# Side-chain swaps in a minibinder against a glycosyl transferase family 28 protein

The starting design is a 63-residue minibinder with two helices. Helix 2 lies along the target and supplies most of the interface, while helix 1 touches a helix near the target's C-terminus. The target is a glycosyl transferase family 28 C-terminal domain-containing protein from Eubacteriales, possibly represented here by a single domain.

Target sequence: MIFVTLGTQKFQMNRLVQAVDRLAAQCKESFYIQTGNSSYRPKHCEYMKFLNSEEYLQKITECSVLITHAGVGSIVSGLQADKPVIVVPRLAKYREHVDDHQRDIAEAFAQKHCVRCCMDLENLEEDIQRAKKEVFEPLDEKGGNVENIILDFMNMFSEP

Starting binder sequence: SSELRRLFAQFRRELEEEIREFERWAEENADAIGSEPEQFRFEEFLDNIDEIFERFIRRAKNQ

Backbone model:
């Protein structure tokens, strides 16, 4: 099962929900989507708008791949569970946020080879297959310490 | 820059406070995890983390 999370942002991100729903219609792979405030209702996947703590952690544990918007909390939740993470940043041109700050987050994690960044959803199926086989770098030597994740993120904004 | 160091210190404090607040909530509500009253608390925590990062990035870019 592939777990897809959009976070709780008020902005729509139907672009991602629709892309996943199209794949679910075409593939044997099962998807579960936490849609948040996005209005498109999947026709070929199970979904819920919001998950409680137990439900969220169950989906992370069960998933073979996490696909998420570029929220640091969501990314870290997948990395701490040792899951392949595909990041699809919210973009202002699609009115998914007020600016492109999630692009900066996605690039920072991808530059450290902790995640796979998907900038073009036409590539999403290929990115899923690659993520299942890819060996990702851990966030730290201790296997996902939140403090070290934060320090690594900060180092990305400090230019040598 | 000294301003970037101040912004980072503020960001670090905000993040540490949010993590501590969630940990305190989780300890106080350990028996209720998965029940109706705790619904959305973990997603709210993740959203709060995202907002803290968003504010720092925006402030840092304005330097």
């Amino acid at each position: 099962m592939i777990f897809v999370t959009l976070g709780t942002q008020k902005f729509q991100m139907n672009r991602l929900v629709q892309a996943v729903d199209r794949l679910a219609a075409q593939c044997k792979e099962s998807f579960y989507i936490q849609t948040g405030n996005s209005s498109y209702r999947p026709k070929h996947c199970e979904y819920m708008k919001f998950l409680n703590s137990e439900e969220y952690l169950q989906k992370i544990t069960e998933c073979s791949v996490l696909i998420t918007h570029a929220g640091v909390g969501s990314i870290v939740s997948g990395l701490q569970a040792d899951k392949p993470v595909i990041v699809v940043p919210r973009l202002a041109k699609y009115r998914e946020h007020v600016d492109d700050h999630q692009r900066d987050i996605a690039e920072a994690f991808a530059q450290k080879h902790c995640v796979r960044c998907c900038m073009d959803l036409e590539n999403l199926e290929e990115d899923i297959q690659r993520a299942k086989k890819e060996v990702f770098e851990p966030l730290d030597e201790k296997g996902g310490n939140v403090e070290n994740i934060i320090l690594d993120f900060m180092n990305m904004f400090s230019e040598p | 820059s000294s301003e970037l160091r101040r912004l980072f210190a503020q960001f670090r404090r905000e993040l540490e406070e949010e993590i501590r607040e969630f940990e305190r909530w989780a300890e106080e509500n350990a028996d209720a995890i998965g029940s109706e009253p705790e619904q959305f608390r973990f997603e709210e925590f993740l959203d709060n983390i995202d907002e803290i990062f968003e504010r720092f990035i925006r402030r840092a870019k304005n330097q």

Early in helix 2, binder residues E38 to E43 meet the target's F50–Y56 stretch. In the middle, binder L46, I49 and D50 settle around target G71–G73. Further along, binder F53, F56 and I57 cover a hydrophobic surface that includes target I150, F153 and M154.

All structures and binding effects described here are computed estimates that await experimental testing. Each mutant is built on the best design so far, the incumbent, and compared with it.

## 1. L15Y

Compared with the incumbent, the binder carrying L15Y shows a predicted loss of affinity. In helix 1, L15 rests against target I150, whereas the mutant cannot be placed reliably. The larger ring may fit poorly in this arrangement of the interface, and the starting design stays.

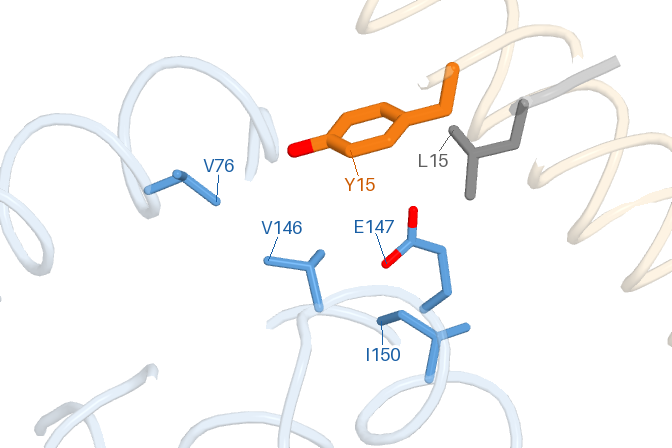
L15Y, with the old side chain in gray, the new one in orange, and target V76, V146, E147 and I150 in blue. The close-ups each come from a single predicted structure, whose polar contacts are dashed; a bond that most other predictions lack is treated as absent in the text.

## 2. F8V, E38G and E43H

With F8V, E38G and E43H, the binder is expected to grip the target worse. Helix 1's F8 touches target M154. In helix 2, E38 hydrogen-bonds to target S53, and E43 to the backbone of target L51. The mutant lacks a dependable pose and is dropped, with no single swap identifiable as the cause.

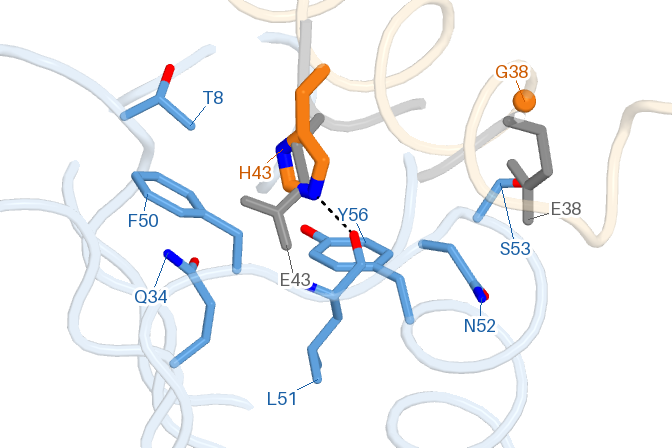
E43H and E38G beside target T8, F50, L51, N52 and S53.

## 3. F53W

Judged against the incumbent, the F53W mutant's modelled hold is looser. F53, in helix 2, nestles among target V72, I150 and F153. The mutant's placement is uncertain, but the bulkier indole may be hard to accommodate with the rest of the binder unchanged. The incumbent stands.

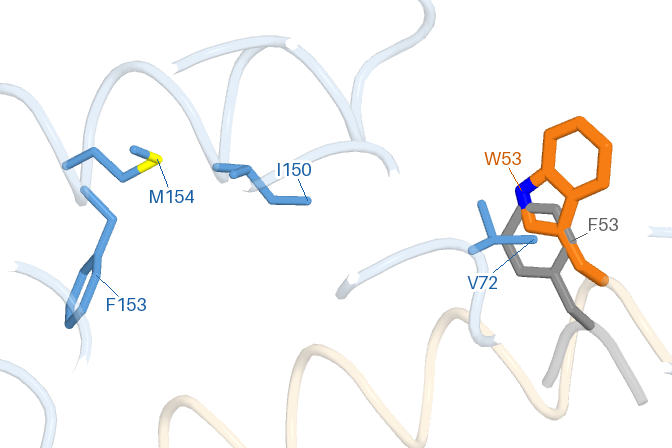
F53W among target V72, I150, F153 and M154.

## 4. E43L

The E43L mutant shows reduced predicted binding and is set aside. From helix 2, E43 lies against target T8, F50 and L51 and hydrogen-bonds to the L51 backbone. Leucine's side chain cannot form that bond, which may explain why no convincing complex emerges.

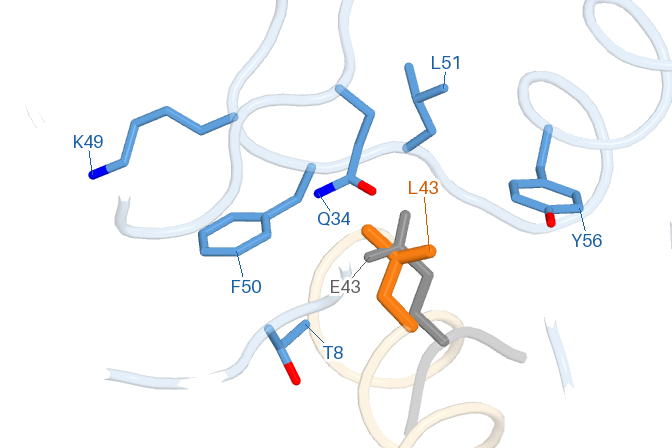
E43L near target T8, F50 and L51.

## 5. F56I

Set against the incumbent, the F56I mutant is predicted to bind far more weakly. F56, late in helix 2, leans on target M154. Aromatic rings pair well with methionine, and the shorter, branched isoleucine may not reach it, although the mutant's position is unresolved. Phenylalanine stays.

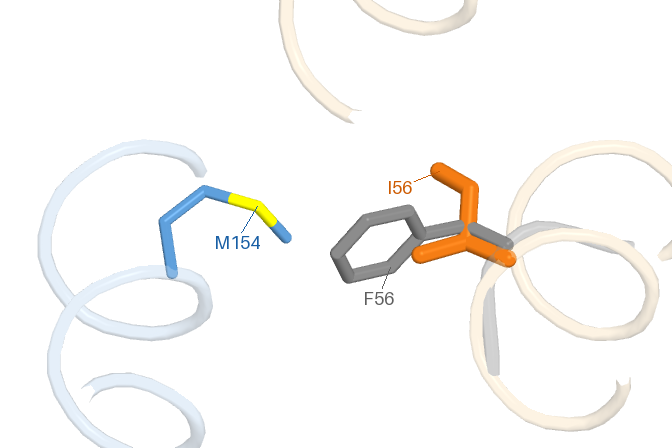
F56I laid onto the earlier design's pose, beside target M154.

## 6. F40Y, F42L and F56A

Together, F40Y, F42L and F56A greatly weaken computed binding. These helix 2 rings contact different parts of the target: F40 meets F50, F42 meets S53 and Y56, and F56 meets M154. The mutant has no trustworthy placement and is discarded. Losing the F56 ring fits the preceding result, but the other swaps may contribute.

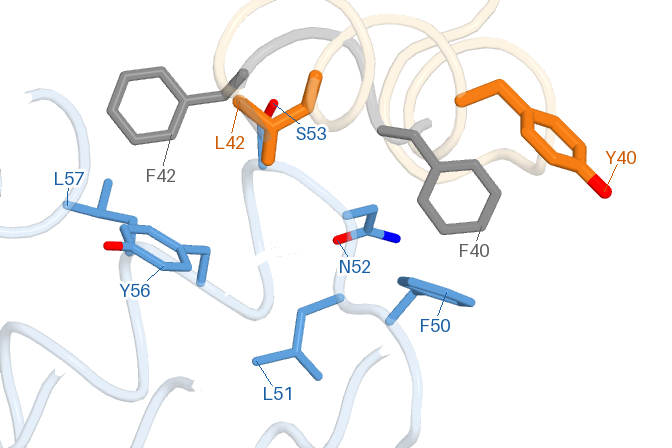
F42L and F40Y with target F50, N52, S53 and Y56.

## 7. I49H

Relative to the incumbent, the binder carrying I49H shows a large loss of predicted affinity. Midway along helix 2, I49 presses on target V72. A polar imidazole is probably a poor partner for that hydrophobic side chain, and no clear binding mode is found. Isoleucine is retained.

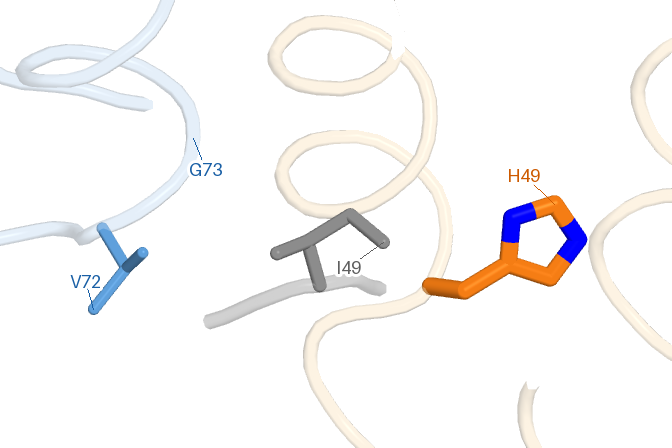
I49H laid onto the earlier design's pose, near target V72 and G73.

## 8. E38Y

With E38Y, the binder is modelled to grip worse. E38, early in helix 2, hydrogen-bonds to target S53. Tyrosine may be too bulky to reproduce the carboxylate's geometry, though the mutant's pose is too uncertain to confirm this. The swap is dropped.

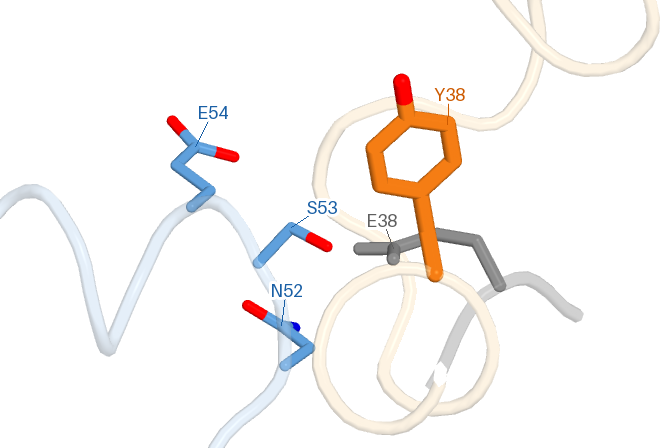
E38Y laid onto the earlier design's pose, beside target N52, S53 and E54.

## 9. F42Y

Next to the incumbent, the F42Y mutant has a looser predicted hold. Helix 2's F42 sits against target S53 and Y56. The added hydroxyl may lack room or a hydrogen-bond partner, but there is no reliable structure to check. The starting design remains the incumbent.

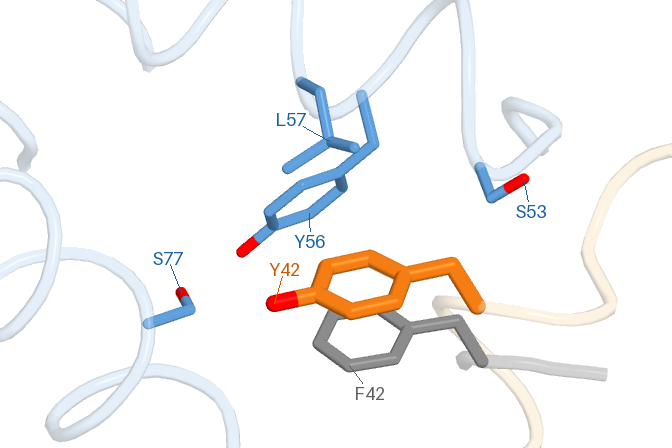
F42Y with target S53, Y56, L57 and S77.

## 10. F11S, E43N and F53W

The mutant combining F11S, E43N and F53W shows greatly improved predicted binding and becomes the incumbent. In helix 1, S11 gives up phenylalanine's contact with target I150. In helix 2, N43 still touches target T8 and F50 and keeps the bond to the L51 backbone, as an amide can and leucine cannot. W53 retains target V72 and I150 and exchanges F153 for E147.

The pose also shifts. Binder Q39 gains target F50 and L51, and binder F42 gains target N52, while binder F8, L15 and F40 leave target M154, I150 and F50, respectively. Because F53W alone is unfavorable, tryptophan's fit probably depends on its companions, perhaps on space vacated by F11. No one swap can be credited.

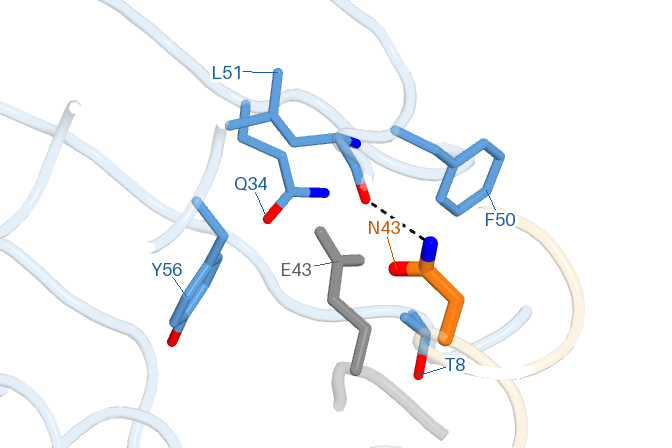
E43N near target T8, F50 and L51.

## 11. D47L

Versus the incumbent, the D47L mutant is computed to bind more tightly, and the swap is carried forward. In mid-helix 2, D47 hydrogen-bonds to target T8, whereas leucine lies against both T8 and Q9. Nearby, binder D50 gains a hydrogen bond to target Q9 and contact with G71, and binder L46 picks up target Y56. Covering this loop with a nonpolar group may cost less than burying a charge against it.

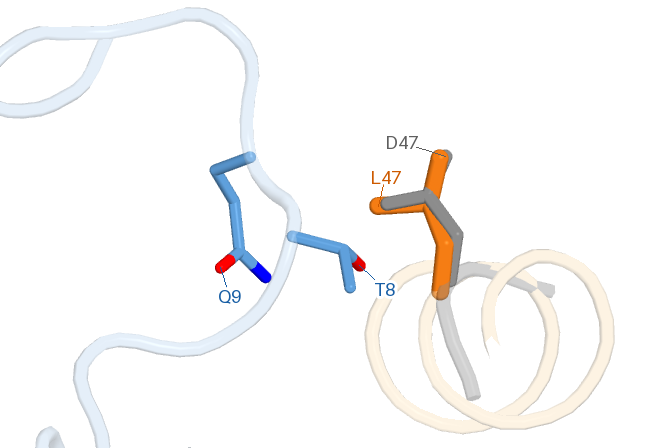
D47L beside target T8 and Q9.

## 12. S11A, F22Y and R55D

S11A, F22Y and R55D leave predicted binding about unchanged, and the incumbent stays. Positions 11 in helix 1 and 55 in helix 2 make no lasting target contact before or after, and Y22 in helix 1 only grazes target S53. Binder D50 gains a hydrogen bond to the target G73 backbone, while binder E54 bonds to target H97 and loses an unfavorable approach to target D99. These changes bring no evident benefit.

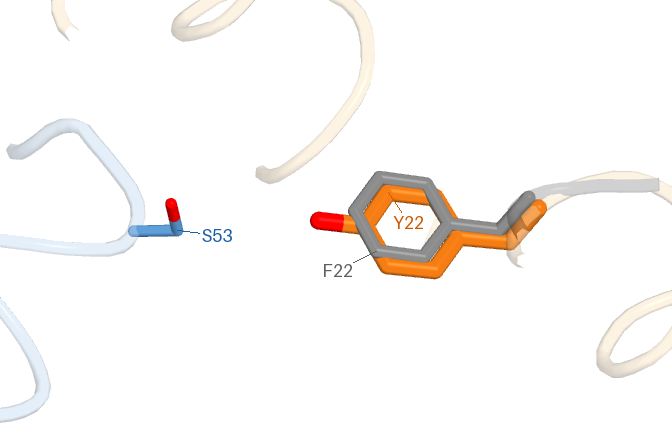
F22Y near target S53.

## 13. E16R, F22Y and Q39E

Compared with the incumbent, the binder carrying E16R, F22Y and Q39E shows a predicted gain in affinity, and all three swaps are kept. In helix 1, position 16 has no persistent target partner as either residue, and Y22 merely brushes target S53. In helix 2, E39 keeps glutamine's contacts with target F50, L51 and N52 but brings a negative charge close to target E55. The contacts do not explain the gain.

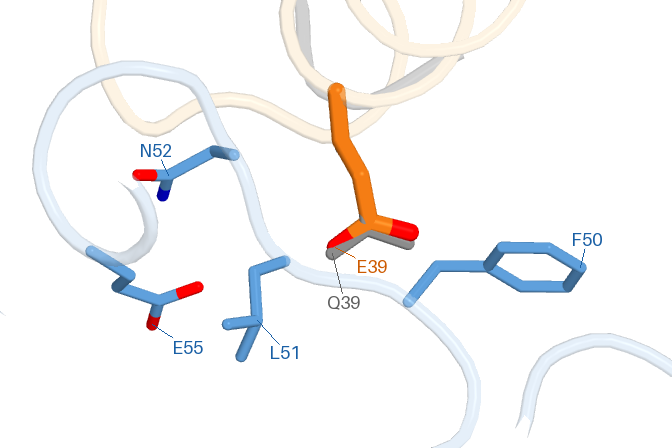
Q39E with target F50, L51, N52 and E55.

## 14. L15Y

With L15Y, this binder is expected to grip the target better, and it becomes the incumbent. Leucine and tyrosine both touch target E147 from helix 1. In the mutant, neighboring R16 forms a salt bridge to that glutamate, and binder L46 and I49 gain target G73 and V72, respectively. The same swap is unfavorable in the starting design, where L15 faces target I150, so the shifted pose or the presence of R16 plausibly accounts for the reversal.

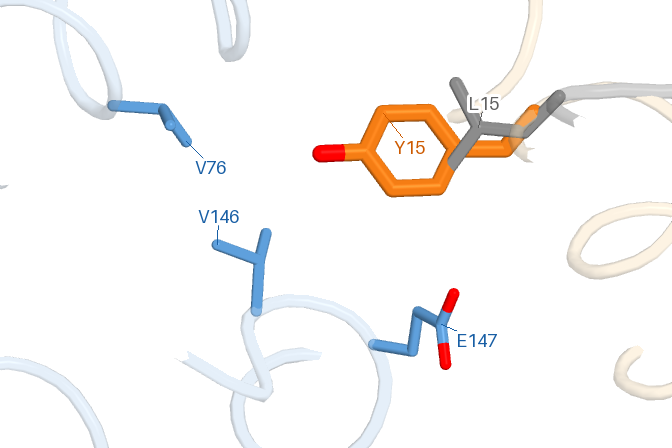
L15Y beside target V76, V146 and E147.

## 15. L46M

Judged against the incumbent, the L46M mutant's modelled hold is neither clearly firmer nor looser. In mid-helix 2, methionine preserves leucine's contacts with target Y56 and G73 and also reaches S74. Either nonpolar side chain appears to fill the site adequately, and leucine stays.

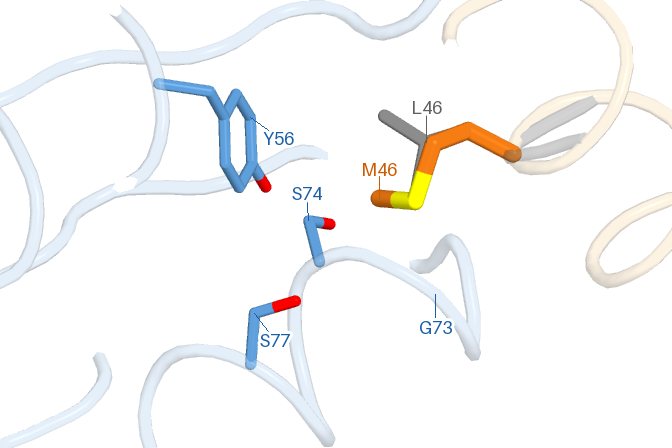
L46M among target Y56, G73, S74 and S77.

## 16. I57V

The I57V mutant shows sharply reduced computed binding and is rejected. Late in helix 2, I57 fits among target H101, D104, I105 and M154. Valine is only one carbon smaller, yet the mutant cannot be positioned with confidence, suggesting that this site needs to be closely filled.

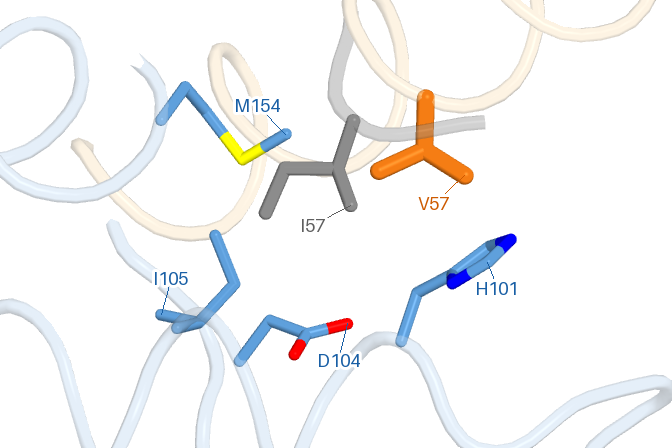
I57V laid onto the earlier design's pose, among target H101, D104, I105 and M154.

## 17. A26V, A32L and E38D

The mutant with A26V, A32L and E38D is predicted to bind about as well as the incumbent and is not adopted. Helix 1 positions 26 and 32 form no stable target contact in either design. In helix 2, D38 preserves hydrogen bonding to the side chain and backbone of target S53 and rests against N52 and S53. The backbone of binder G34 also bonds to target N52, and binder K61 reaches target F157.

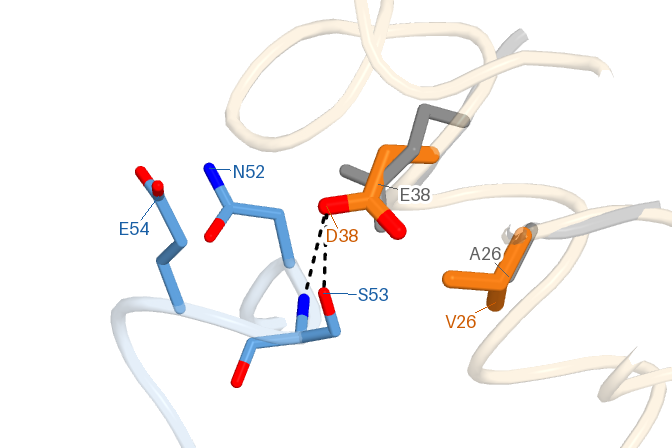
E38D and A26V with target N52, S53 and E54.

## 18. E38D

E38D alone leaves modelled binding essentially unchanged, so glutamate stays. Aspartate again keeps the bonds to target S53 and lies against N52, and the binder G34 backbone bond recurs. Either carboxylate seems to serve at this end of helix 2, and the preceding alanine replacements appear to add little.

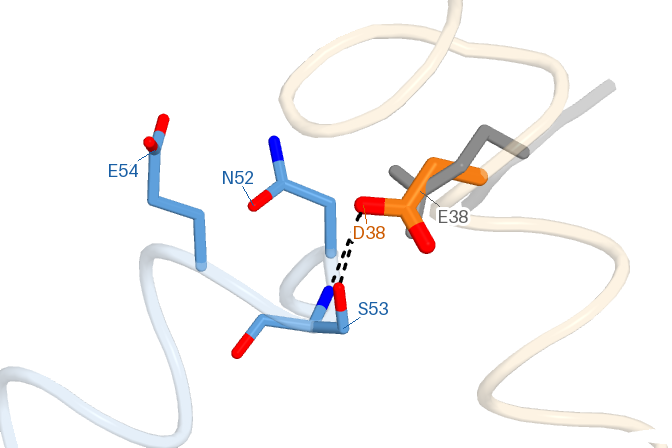
E38D beside target N52, S53 and E54.

## 19. Y22H, E38D and L46R

Relative to the incumbent, the binder carrying Y22H, E38D and L46R shows a large predicted loss of affinity. It has no well-defined pose and is discarded. E38D is neutral alone, and helix 1's Y22 only skims target S53. Suspicion therefore falls on L46R in helix 2, which puts a charge where leucine meets target Y56 and G73, although its effect is not isolated.

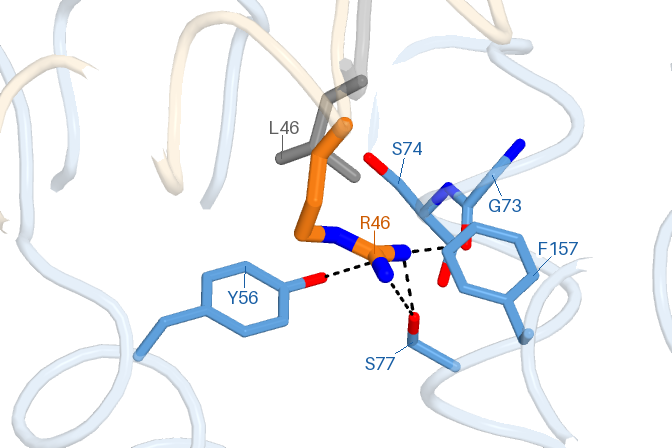
L46R with target Y56, G73, S74 and S77.

## The final design and what the predictions favor

The best design overall is mutant 14, which carries F11S, L15Y, E16R, F22Y, Q39E, E43N, D47L and F53W. It is predicted to bind far better than the starting design, and its interface is modelled with confidence.

Final binder sequence: SSELRRLFAQSRREYREEIREYERWAEENADAIGSEPEEFRFNEFLLNIDEIWERFIRRAKNQ

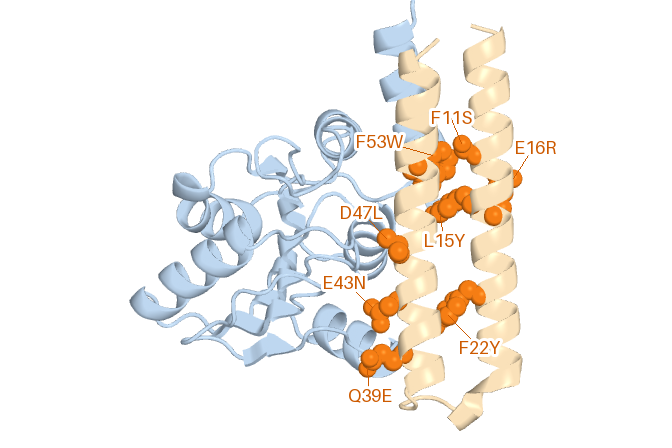
The final complex, with the target in pale blue, the binder in pale orange and side chains that differ from the start as orange spheres.

The predictions favor an interface carried by the nonpolar face of helix 2. They prefer phenylalanine at binder position 42 against target Y56, leucine or methionine at 46 beside target Y56 and G73, and leucine at 47 over target T8 and Q9. Further along, they prefer isoleucine at 49 on target V72, phenylalanine at 56 on target M154, and isoleucine at 57 beside target H101 and I105. Tryptophan at 53 suits target V72, E147 and I150 in the pose reached together with F11S and E43N.

Polar contacts accompany this face in the favored models. A carboxylate at binder position 38 bonds to target S53, and asparagine at 43 bonds to the target L51 backbone. Binder D50 engages target Q9 and the V72 and G73 backbone, and binder K61 pairs with target D104, though neither position is tested by a swap. On helix 1, the shifted pose favors Y15 alongside R16, both facing target E147.

The predictions argue against smaller side chains at binder positions 56 and 57, histidine at 49, leucine at 43, tyrosine at 38 or 42, and probably arginine at 46. Most of these cautions come from the starting pose, and L15Y shows that a swap's predicted effect can reverse once its surroundings change.